# Mutating a nanobody against a DUF4351 domain-containing protein

The target is a DUF4351 domain-containing protein from Actinomycetes, possibly a single domain of it.

Target sequence: MSTVPPKYTGPFLGKAFREGFKEGFKEGFKKGQARALVAFLEARGLEVSERVRERITGCDDLDLLARWIRRAVTVESSEQLFG

Starting nanobody, numbered sequentially rather than by an antibody scheme: QVQLQESGGGLVQPGGSLRLSCAASGRLFSVISASWFRQAPGKEREFVAVANIVLGFTFYADSVQGRFTVSRDDAKNTVYLQMNSLKPEDTAVYYCAILDLDPSRKTNVYWGQGTQVTVSS

Modelled complex:
Amino acid sequence: MSTVPPKYTGPFLGKAFREGFKEGFKEGFKKGQARALVAFLEARGLEVSERVRERITGCDDLDLLARWIRRAVTVESSEQLFG
Amino acid sequence: QVQLQESGGGLVQPGGSLRLSCAASGRLFSVISASWFRQAPGKEREFVAVANIVLGFTFYADSVQGRFTVSRDDAKNTVYLQMNSLKPEDTAVYYCAILDLDPSRKTNVYWGQGTQVTVSS
């Protein structure tokens, strides 16, 4: 398990920190954002099928997940996130 | 360069409360969410809470639901975690993280250095 990352004040070490620390935090970070998105769709009263849930929670691309988050405000069905 | 600074950690007795702050400095463009994570010694990092600014929605890990509240002060560019009814298993280093969307539509995740929370009698 990684320890608490050291304080960093420069751009190069900041990139190394993200890359070296990123494996554990990236996994948990994506899962947290994805679970929140699913919970939000359910709170809107939209049906979230098992297939839609798996696609959201299995997403490995933060850029795509961010796009779905932005769409979630206005979609009329959870499937419209993907289209 | 964006930097996040957590504060408010410390030693507290079981059943007590703490309020963590996470202040952001530097150039953020379009913040999607601000989140809290924690890591206890010998354990994997764990999602705690998120305030999703785009959704206007907060979400919590099951282990903290009903005890922790995430909030935000837009004017101060600061995120808070109010922790009530603390338990020894809440002992960990707490980190904040911000998901930002830059002008090129790329996501960037920034995180702080962490603040220690110890719940012990």
């Amino acid at each position: 398990m990684s320890t608490v990352p050291p304080k960093y004040t420069g751009p190069f070490l900041g990139k190394a920190f993200r890359e070296g620390f990123k494996e554990g935090f990236k996994e948990g970070f994506k899962k947290g954002q994805a679970r929140a998105l699913v919970a939000f769709l359910e709170a809107r009263g939209l049906e979230v099928s098992e297939r839609v849930r798996e696609r959201i929670t299995g997403c490995d691309d933060l850029d795509l997940l961010a796009r779905w988050i932005r769409r979630a405000v206005t979609v009329e069905s959870s499937e419209q996130l993907f289209g | 360069q964006v930097q996040l600074q957590e504060s408010g950690g410390g030693l507290v007795q079981p059943g007590g409360s703490l309020r963590l702050s996470c202040a952001a400095s530097g150039r953020l463009f379009s913040v999607i969410s601000a989140s809290w994570f924690r890591q206890a010694p010998g354990k994997e990092r764990e999602f705690v809470a998120v305030a999703n600014i785009v959704l206007g929605f907060t979400f919590y890990a099951d282990s903290v639901q009903g005890r922790f509240t995430v909030s935000r002060d837009d004017a101060k560019n600061t995120v808070y975690l109010q922790m009530n009814s603390l338990k020894p298993e809440d002992t960990a280093v707490y980190y904040c993280a911000i998901l930002d969307l830059d002008p090129s539509r790329k996501t960037n995740v920034y995180w702080g250095q962490g603040t220690q929370v110890t719940v012990s009698s």

All structures here are computed, and every effect on binding is a prediction drawn from them, not a measurement.

Round 1. The starting nanobody, the initial template, receives p.Ser33Arg in CDR1 and p.Leu55Phe and p.Phe57Asn in CDR2. Ser33 hydrogen-bonds to target Gln33, Leu55 rests against target Phe40 and Ile69, and Phe57 covers target Ala39 and Phe40. The combination is predicted to be strongly deleterious, and the template stays. No reliable binding pose emerges, so the fault cannot be assigned to any one mutation.

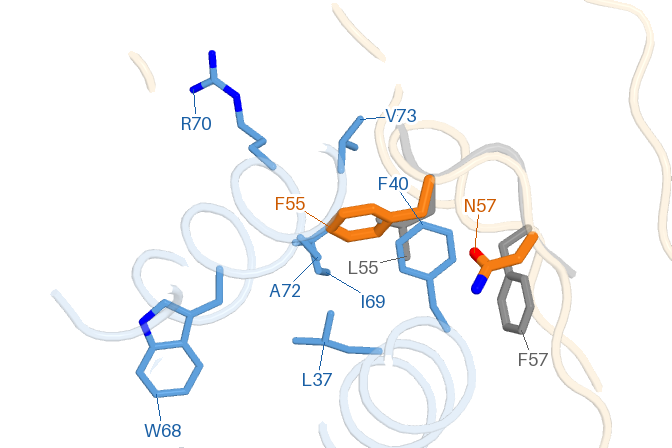
Mutations p.Leu55Phe and p.Phe57Asn, overlaid on the earlier pose near target Phe40 and Ile69, with old side chains gray, new ones orange and target residues blue. Throughout, dashed lines are the polar contacts of just the one model drawn; the text goes by what most predictions agree on, which may be fewer bonds.

Round 2. The mutations are p.Asn52Leu and p.Leu55Ile in CDR2 and p.Asn108Asp in CDR3. Asn52 only grazes target Gln33 and Ile69, Leu55 meets target Phe40 and Ile69, and Asn108 has no lasting partner. Predicted binding is greatly improved, and this variant becomes the template. Leu52 packs against target Ala36 and Ile69, Ile55 extends its contacts to target Val73, and Asp108 remains unengaged. Fuller nonpolar coverage of a hydrophobic helical surface is the likely reason, although the individual contributions are not separated.

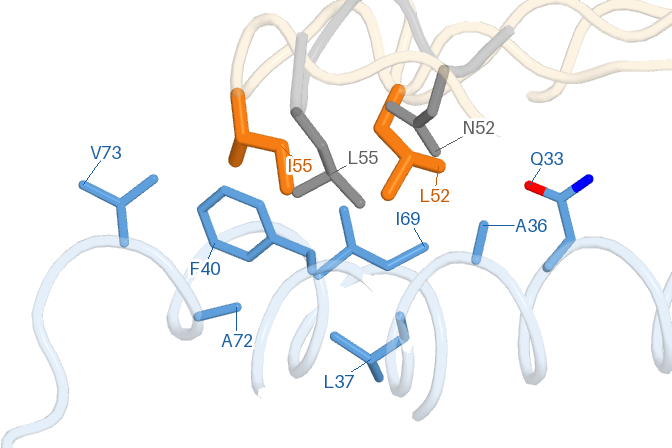
Mutations p.Asn52Leu and p.Leu55Ile near target Ala36, Phe40, Ile69 and Val73.

Round 3. In CDR3, p.Leu101Glu replaces a leucine lying against target Arg70. The mutation is predicted to be beneficial and is carried forward. Glu101 forms a salt bridge with Arg70, while nanobody Ser30 gains a hydrogen bond to the same arginine and nanobody Leu99 reaches target Leu62. A carboxylate probably suits this spot because it complements the positive charge, which leucine cannot do.

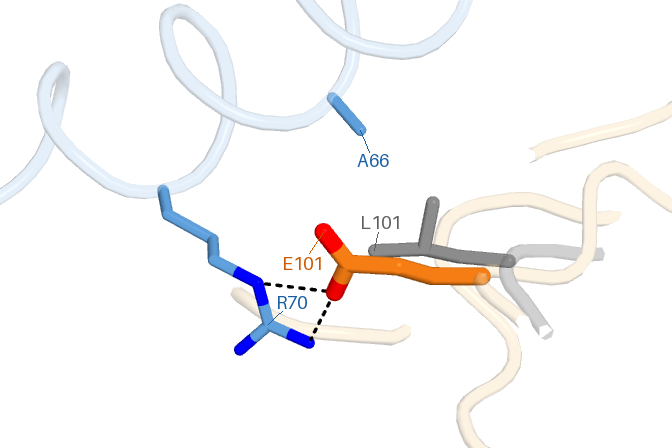
Mutation p.Leu101Glu beside target Ala66 and Arg70.

Round 4. The single mutation p.Ser33Phe alters the CDR1 serine that hydrogen-bonds to target Gln33. The variant is expected to be a much weaker binder and is discarded. The model no longer places the nanobody with confidence. Phenylalanine cannot supply the hydroxyl's hydrogen bond, and its ring may be too large for the space.

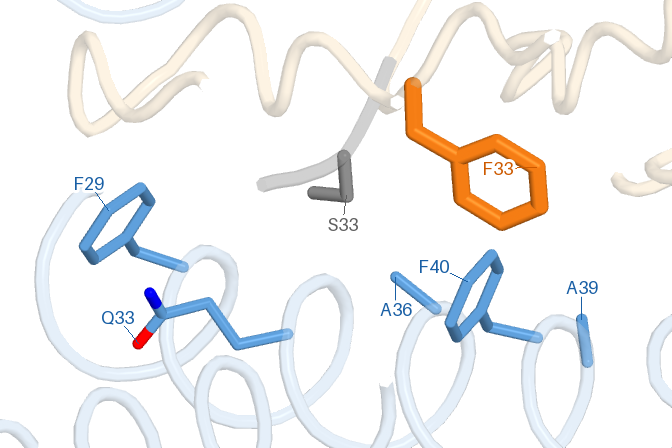
Mutation p.Ser33Phe near target Phe29, Gln33 and Ala36.

Round 5. Here p.Phe59Ile in CDR2 accompanies p.Lys106Ser in CDR3. Phe59 lies across target Arg35, Ala36 and Ala39, whereas Lys106 only brushes target Asp63 in the current template. The pair is computed to be favorable and joins the template. Ile59 keeps Arg35 and Ala36 but releases Ala39, neighboring nanobody Phe57 gains target Ala43, and Ser106 stays marginal. The smaller residue at 59 may let CDR2 settle more closely, but either mutation could be responsible.

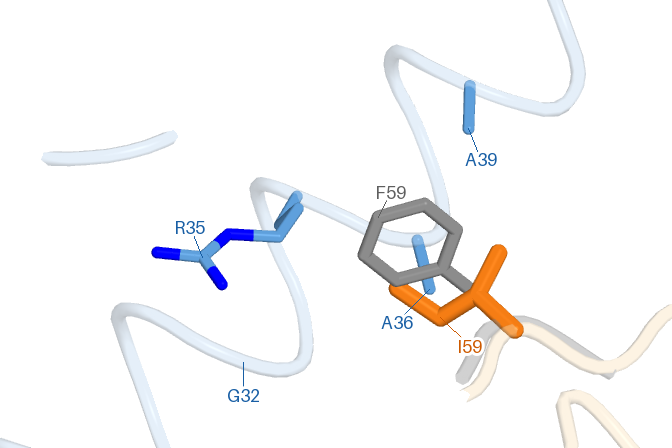
Mutation p.Phe59Ile against target Arg35, Ala36 and Ala39.

Round 6. Mutation p.Leu99Ser shortens a CDR3 side chain that contacts target Phe29 and Leu62. Predicted binding is essentially unchanged, and the template keeps leucine. Ser99 hardly reaches Phe29, and nanobody Ser35 loses its hydrogen bond to target Gln33, but nanobody Ser106 and Thr107 gain hydrogen bonds to target Lys7. These gains may offset the losses.

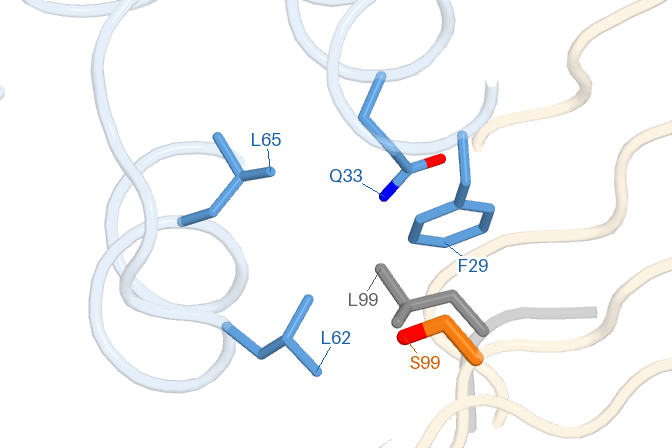
Mutation p.Leu99Ser near target Phe29 and Leu62.

Round 7. The template receives p.Ser35Asp in CDR1 and p.Ala97Thr and p.Val109Leu in CDR3. Ser35 hydrogen-bonds to target Gln33, Ala97 touches target Phe29, and Val109 touches target Phe29 and Leu62. The set is predicted to be neutral and is not adopted. Asp35 preserves the hydrogen bond, Thr97 shifts to target Phe25, and Leu109 retains only Phe29. The interface appears to rearrange without net gain.

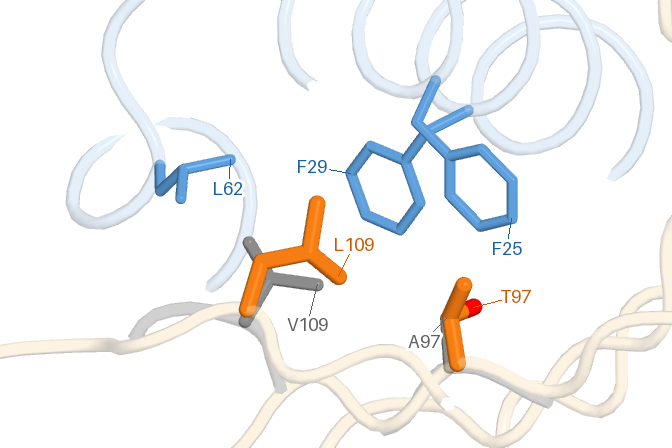
Mutations p.Ala97Thr and p.Val109Leu near target Phe25, Phe29 and Leu62.

Round 8. Mutation p.Ser35Tyr puts an aromatic ring in place of the CDR1 serine bonded to target Gln33. It is computed to be unfavorable, so serine stays. Tyr35 packs against target Gly28, Phe29 and Gly32 and hydrogen-bonds to the Gly28 backbone, but the bond to Gln33 is gone. Since aspartate kept that bond and was tolerated in round 7, a short polar side chain seems to fit better than a bulky one with extra contacts.

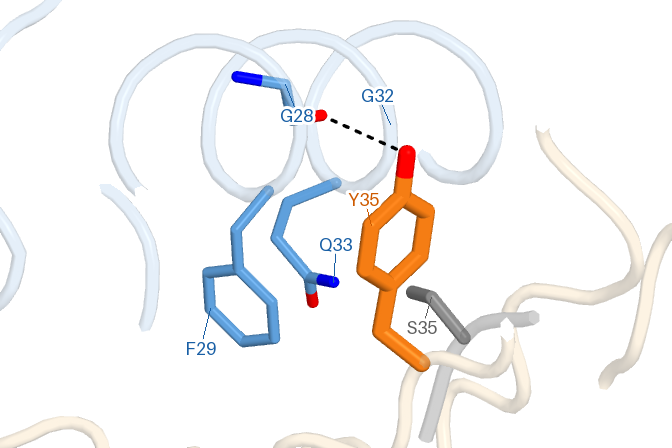
Mutation p.Ser35Tyr near target Gly28, Phe29, Gly32 and Gln33.

Round 9. In CDR2, p.Ile59Arg replaces the isoleucine resting on target Arg35 and Ala36. Predicted binding is reduced, and the template is retained. Arg59 touches the same residues, but nanobody Phe47 loses target Arg35 and nanobody Phe57 loses target Ala43. A long, positive side chain beside a target arginine plausibly disturbs packing that uncharged isoleucine permits.

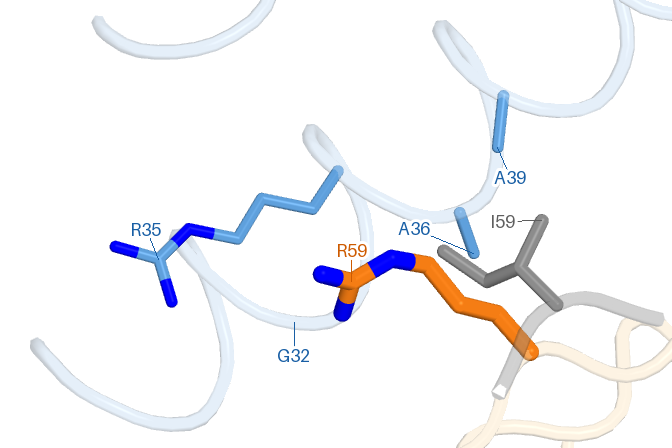
Mutation p.Ile59Arg beside target Arg35 and Ala36.

Round 10. Mutation p.Val54Asp in CDR2 is paired with p.Thr107Lys in CDR3. Val54 leans on target Arg70, while Thr107 packs against target Leu62 and Asp63 and hydrogen-bonds to Asp63 through both side chain and backbone. A much weaker binder is expected, and neither mutation is kept. Asp54 forms a salt bridge with Arg70. Lys107 forms one with Asp63 and touches target Ala66, but gives up threonine's hydrogen bonds and its contact with Leu62. The ion pairs may not repay those losses and the cost of stripping water from charged groups, though neither mutation is tested alone.

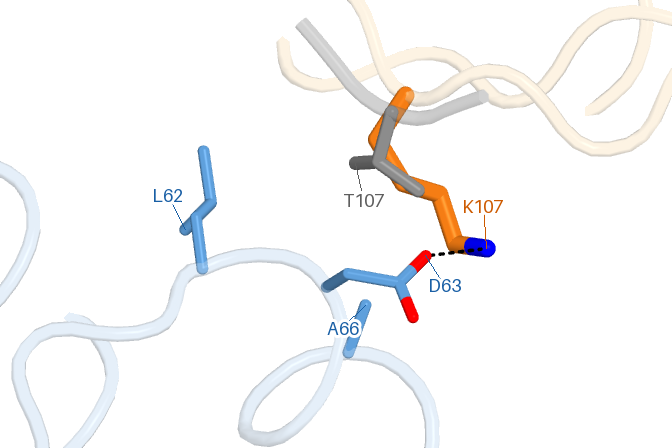
Mutation p.Thr107Lys near target Leu62, Asp63 and Ala66.

Round 11. This round combines p.Val50Tyr in CDR2 with p.Arg105Lys and p.Val109Ile in CDR3. Val50 sits against target Gly32 and Ala36, Arg105 skims target Asp63, and Val109 meets target Phe29 and Leu62. The combination is predicted to be deleterious and is dropped. Tyr50 retains only Gly32, Lys105 has no stable partner, and Ile109 keeps valine's contacts, while nanobody Trp111 loses Phe29. Tyrosine may be too bulky for so close an approach to the helix, but its effect is not isolated.

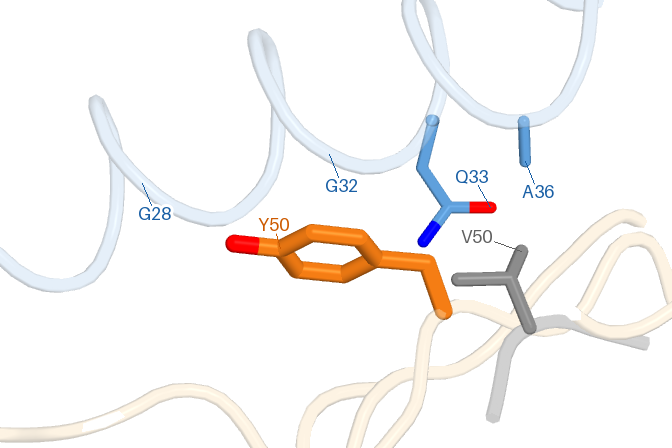
Mutation p.Val50Tyr near target Gly32 and Ala36.

Round 12. The mutations are p.Ser33Asn in CDR1 and p.Leu52Arg in CDR2. Ser33 bonds to target Gln33, and Leu52 contacts target Ala36 and Ile69. Predicted binding is sharply reduced, leaving the template as it is. No dependable pose is found. Arginine would bring charge into a nonpolar site, and asparagine, though polar, is larger than serine, so either could be at fault.

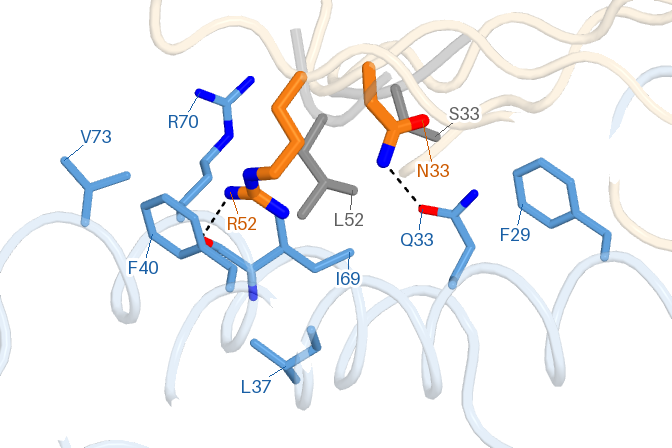
Mutations p.Ser33Asn and p.Leu52Arg near target Gln33, Phe40 and Ile69.

Round 13. Mutation p.Val54Ile enlarges the CDR2 residue against target Arg70, and p.Ser106Tyr enlarges a CDR3 residue that scarcely meets target Asp63. The pair is predicted to be neutral and is not carried forward. Ile54 still leans on Arg70, and Tyr106 remains peripheral. The added bulk apparently finds nothing new to hold.

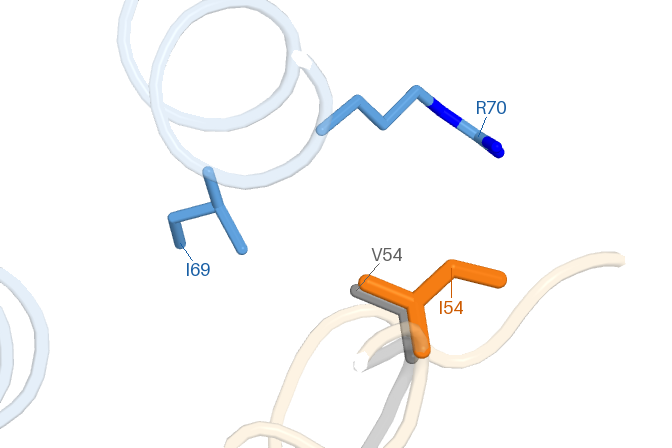
Mutation p.Val54Ile near target Ile69 and Arg70.

Round 14. The template receives p.Ser33Pro in CDR1 and p.Leu99Lys and p.Arg105Gly in CDR3. Ser33 bonds to target Gln33, Leu99 contacts target Phe29 and Leu62, and Arg105 lies at the fringe of target Asp63. The set is computed to be highly unfavorable and is rejected. Its pose is too uncertain for contacts to be assigned. Proline removes the hydroxyl and constrains the backbone, while lysine brings charge toward a hydrophobic patch. Loss of the pose is common to every variant lacking Ser33, which implicates that position without clearing the others.

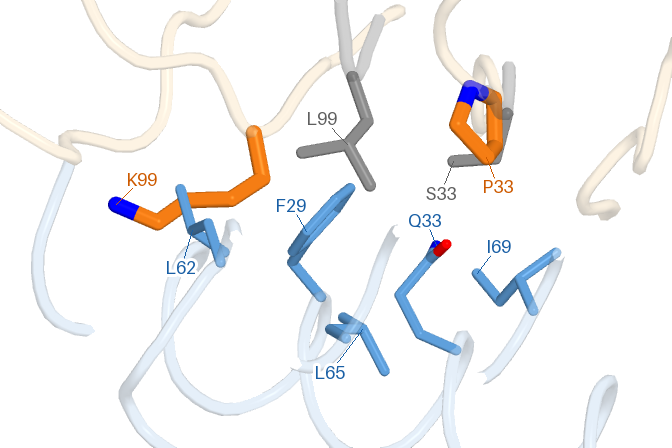
Mutations p.Ser33Pro and p.Leu99Lys, overlaid on the earlier pose near target Phe29, Gln33 and Leu62.

Round 15. In CDR1, p.Ser30Gln alters a serine hydrogen-bonded to target Arg70, and in CDR3, p.Ala97Val alters an alanine touching target Phe29. Predicted binding is about the same, so the template stands. Gln30 makes only a glancing contact with Arg70, and nanobody Arg105 moves near that like charge, while Val97 reaches target Phe25 as well as Phe29. Added packing may balance the poorer polar interactions.

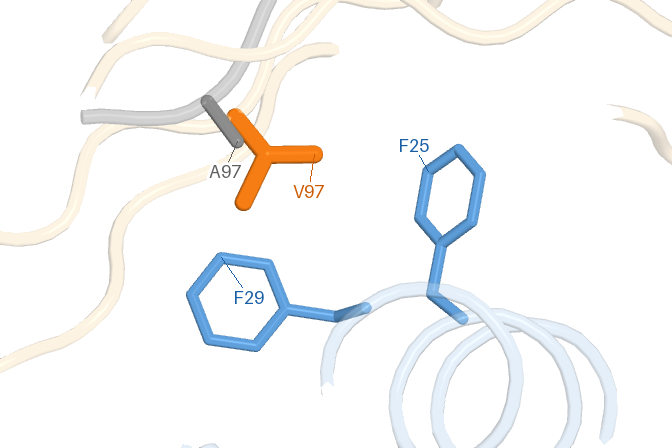
Mutation p.Ala97Val beside target Phe25 and Phe29.

Round 16. Mutation p.Ile55Phe replaces the CDR2 isoleucine nestled among target Phe40, Ile69 and Val73. The variant is expected to be a far weaker binder, and isoleucine stays. Phe55 keeps Phe40 and Val73 but loses Ile69. Nanobody Val54 also loses target Arg70, and nanobody Leu99 and Thr107 lose target Leu62. The rigid ring probably shifts the nanobody at a site that accommodates leucine or isoleucine.

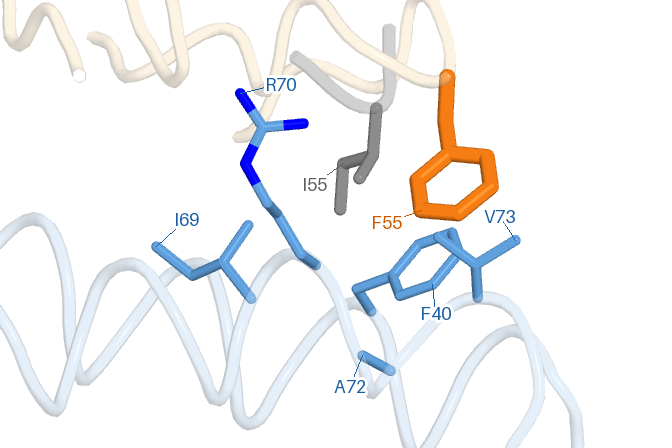
Mutation p.Ile55Phe among target Phe40, Ile69 and Val73.

The best design overall is the template from round 5, carrying p.Asn52Leu, p.Leu55Ile, p.Phe59Ile, p.Leu101Glu, p.Lys106Ser and p.Asn108Asp. Its interface is modeled with confidence, and it is expected to be a much stronger binder than the starting nanobody.

Final sequence: QVQLQESGGGLVQPGGSLRLSCAASGRLFSVISASWFRQAPGKEREFVAVALIVIGFTIYADSVQGRFTVSRDDAKNTVYLQMNSLKPEDTAVYYCAILDEDPSRSTDVYWGQGTQVTVSS

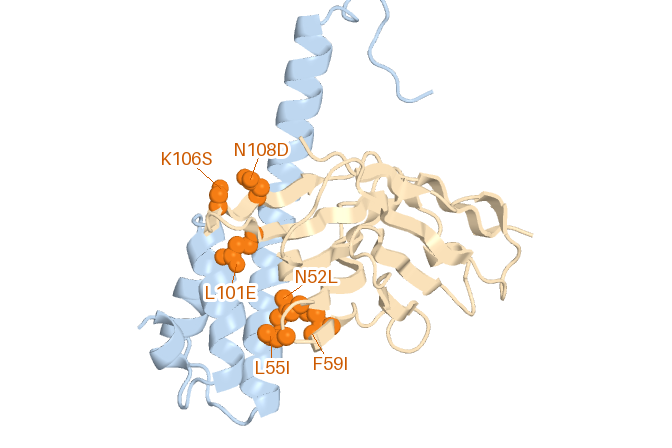
The whole final complex, with the target pale blue, the nanobody pale orange and side chains that differ from the start as orange spheres.

Against this target, the predictions favor close nonpolar packing on its helices, supported by well-placed polar groups. In CDR2, Val50, Leu52, Ile55, Phe57 and Ile59 cover the surface that includes target Ala36, Phe40, Ile69 and Val73, with medium-sized aliphatic side chains preferred at 52, 55 and 59. Nanobody Phe37, Tyr95, Val109 and Trp111 help cover the patch around target Phe25 and Phe29, where modest changes at nanobody positions 97, 99 and 109 can be tolerated.

The favored polar residues on the nanobody are serine at 33 and a short hydrogen-bonding side chain at 35, both facing target Gln33, and glutamate at 101, facing target Arg70. Threonine at 107 appears worth keeping for its bonds to target Asp63, though that evidence comes from a paired mutation.

The predictions argue against replacing nanobody Ser33, placing aromatic rings at 35, 55 and possibly 50, or putting positive charge at 59 and possibly 52. They also give no support to adding salt bridges at the expense of existing hydrogen bonds and snug packing.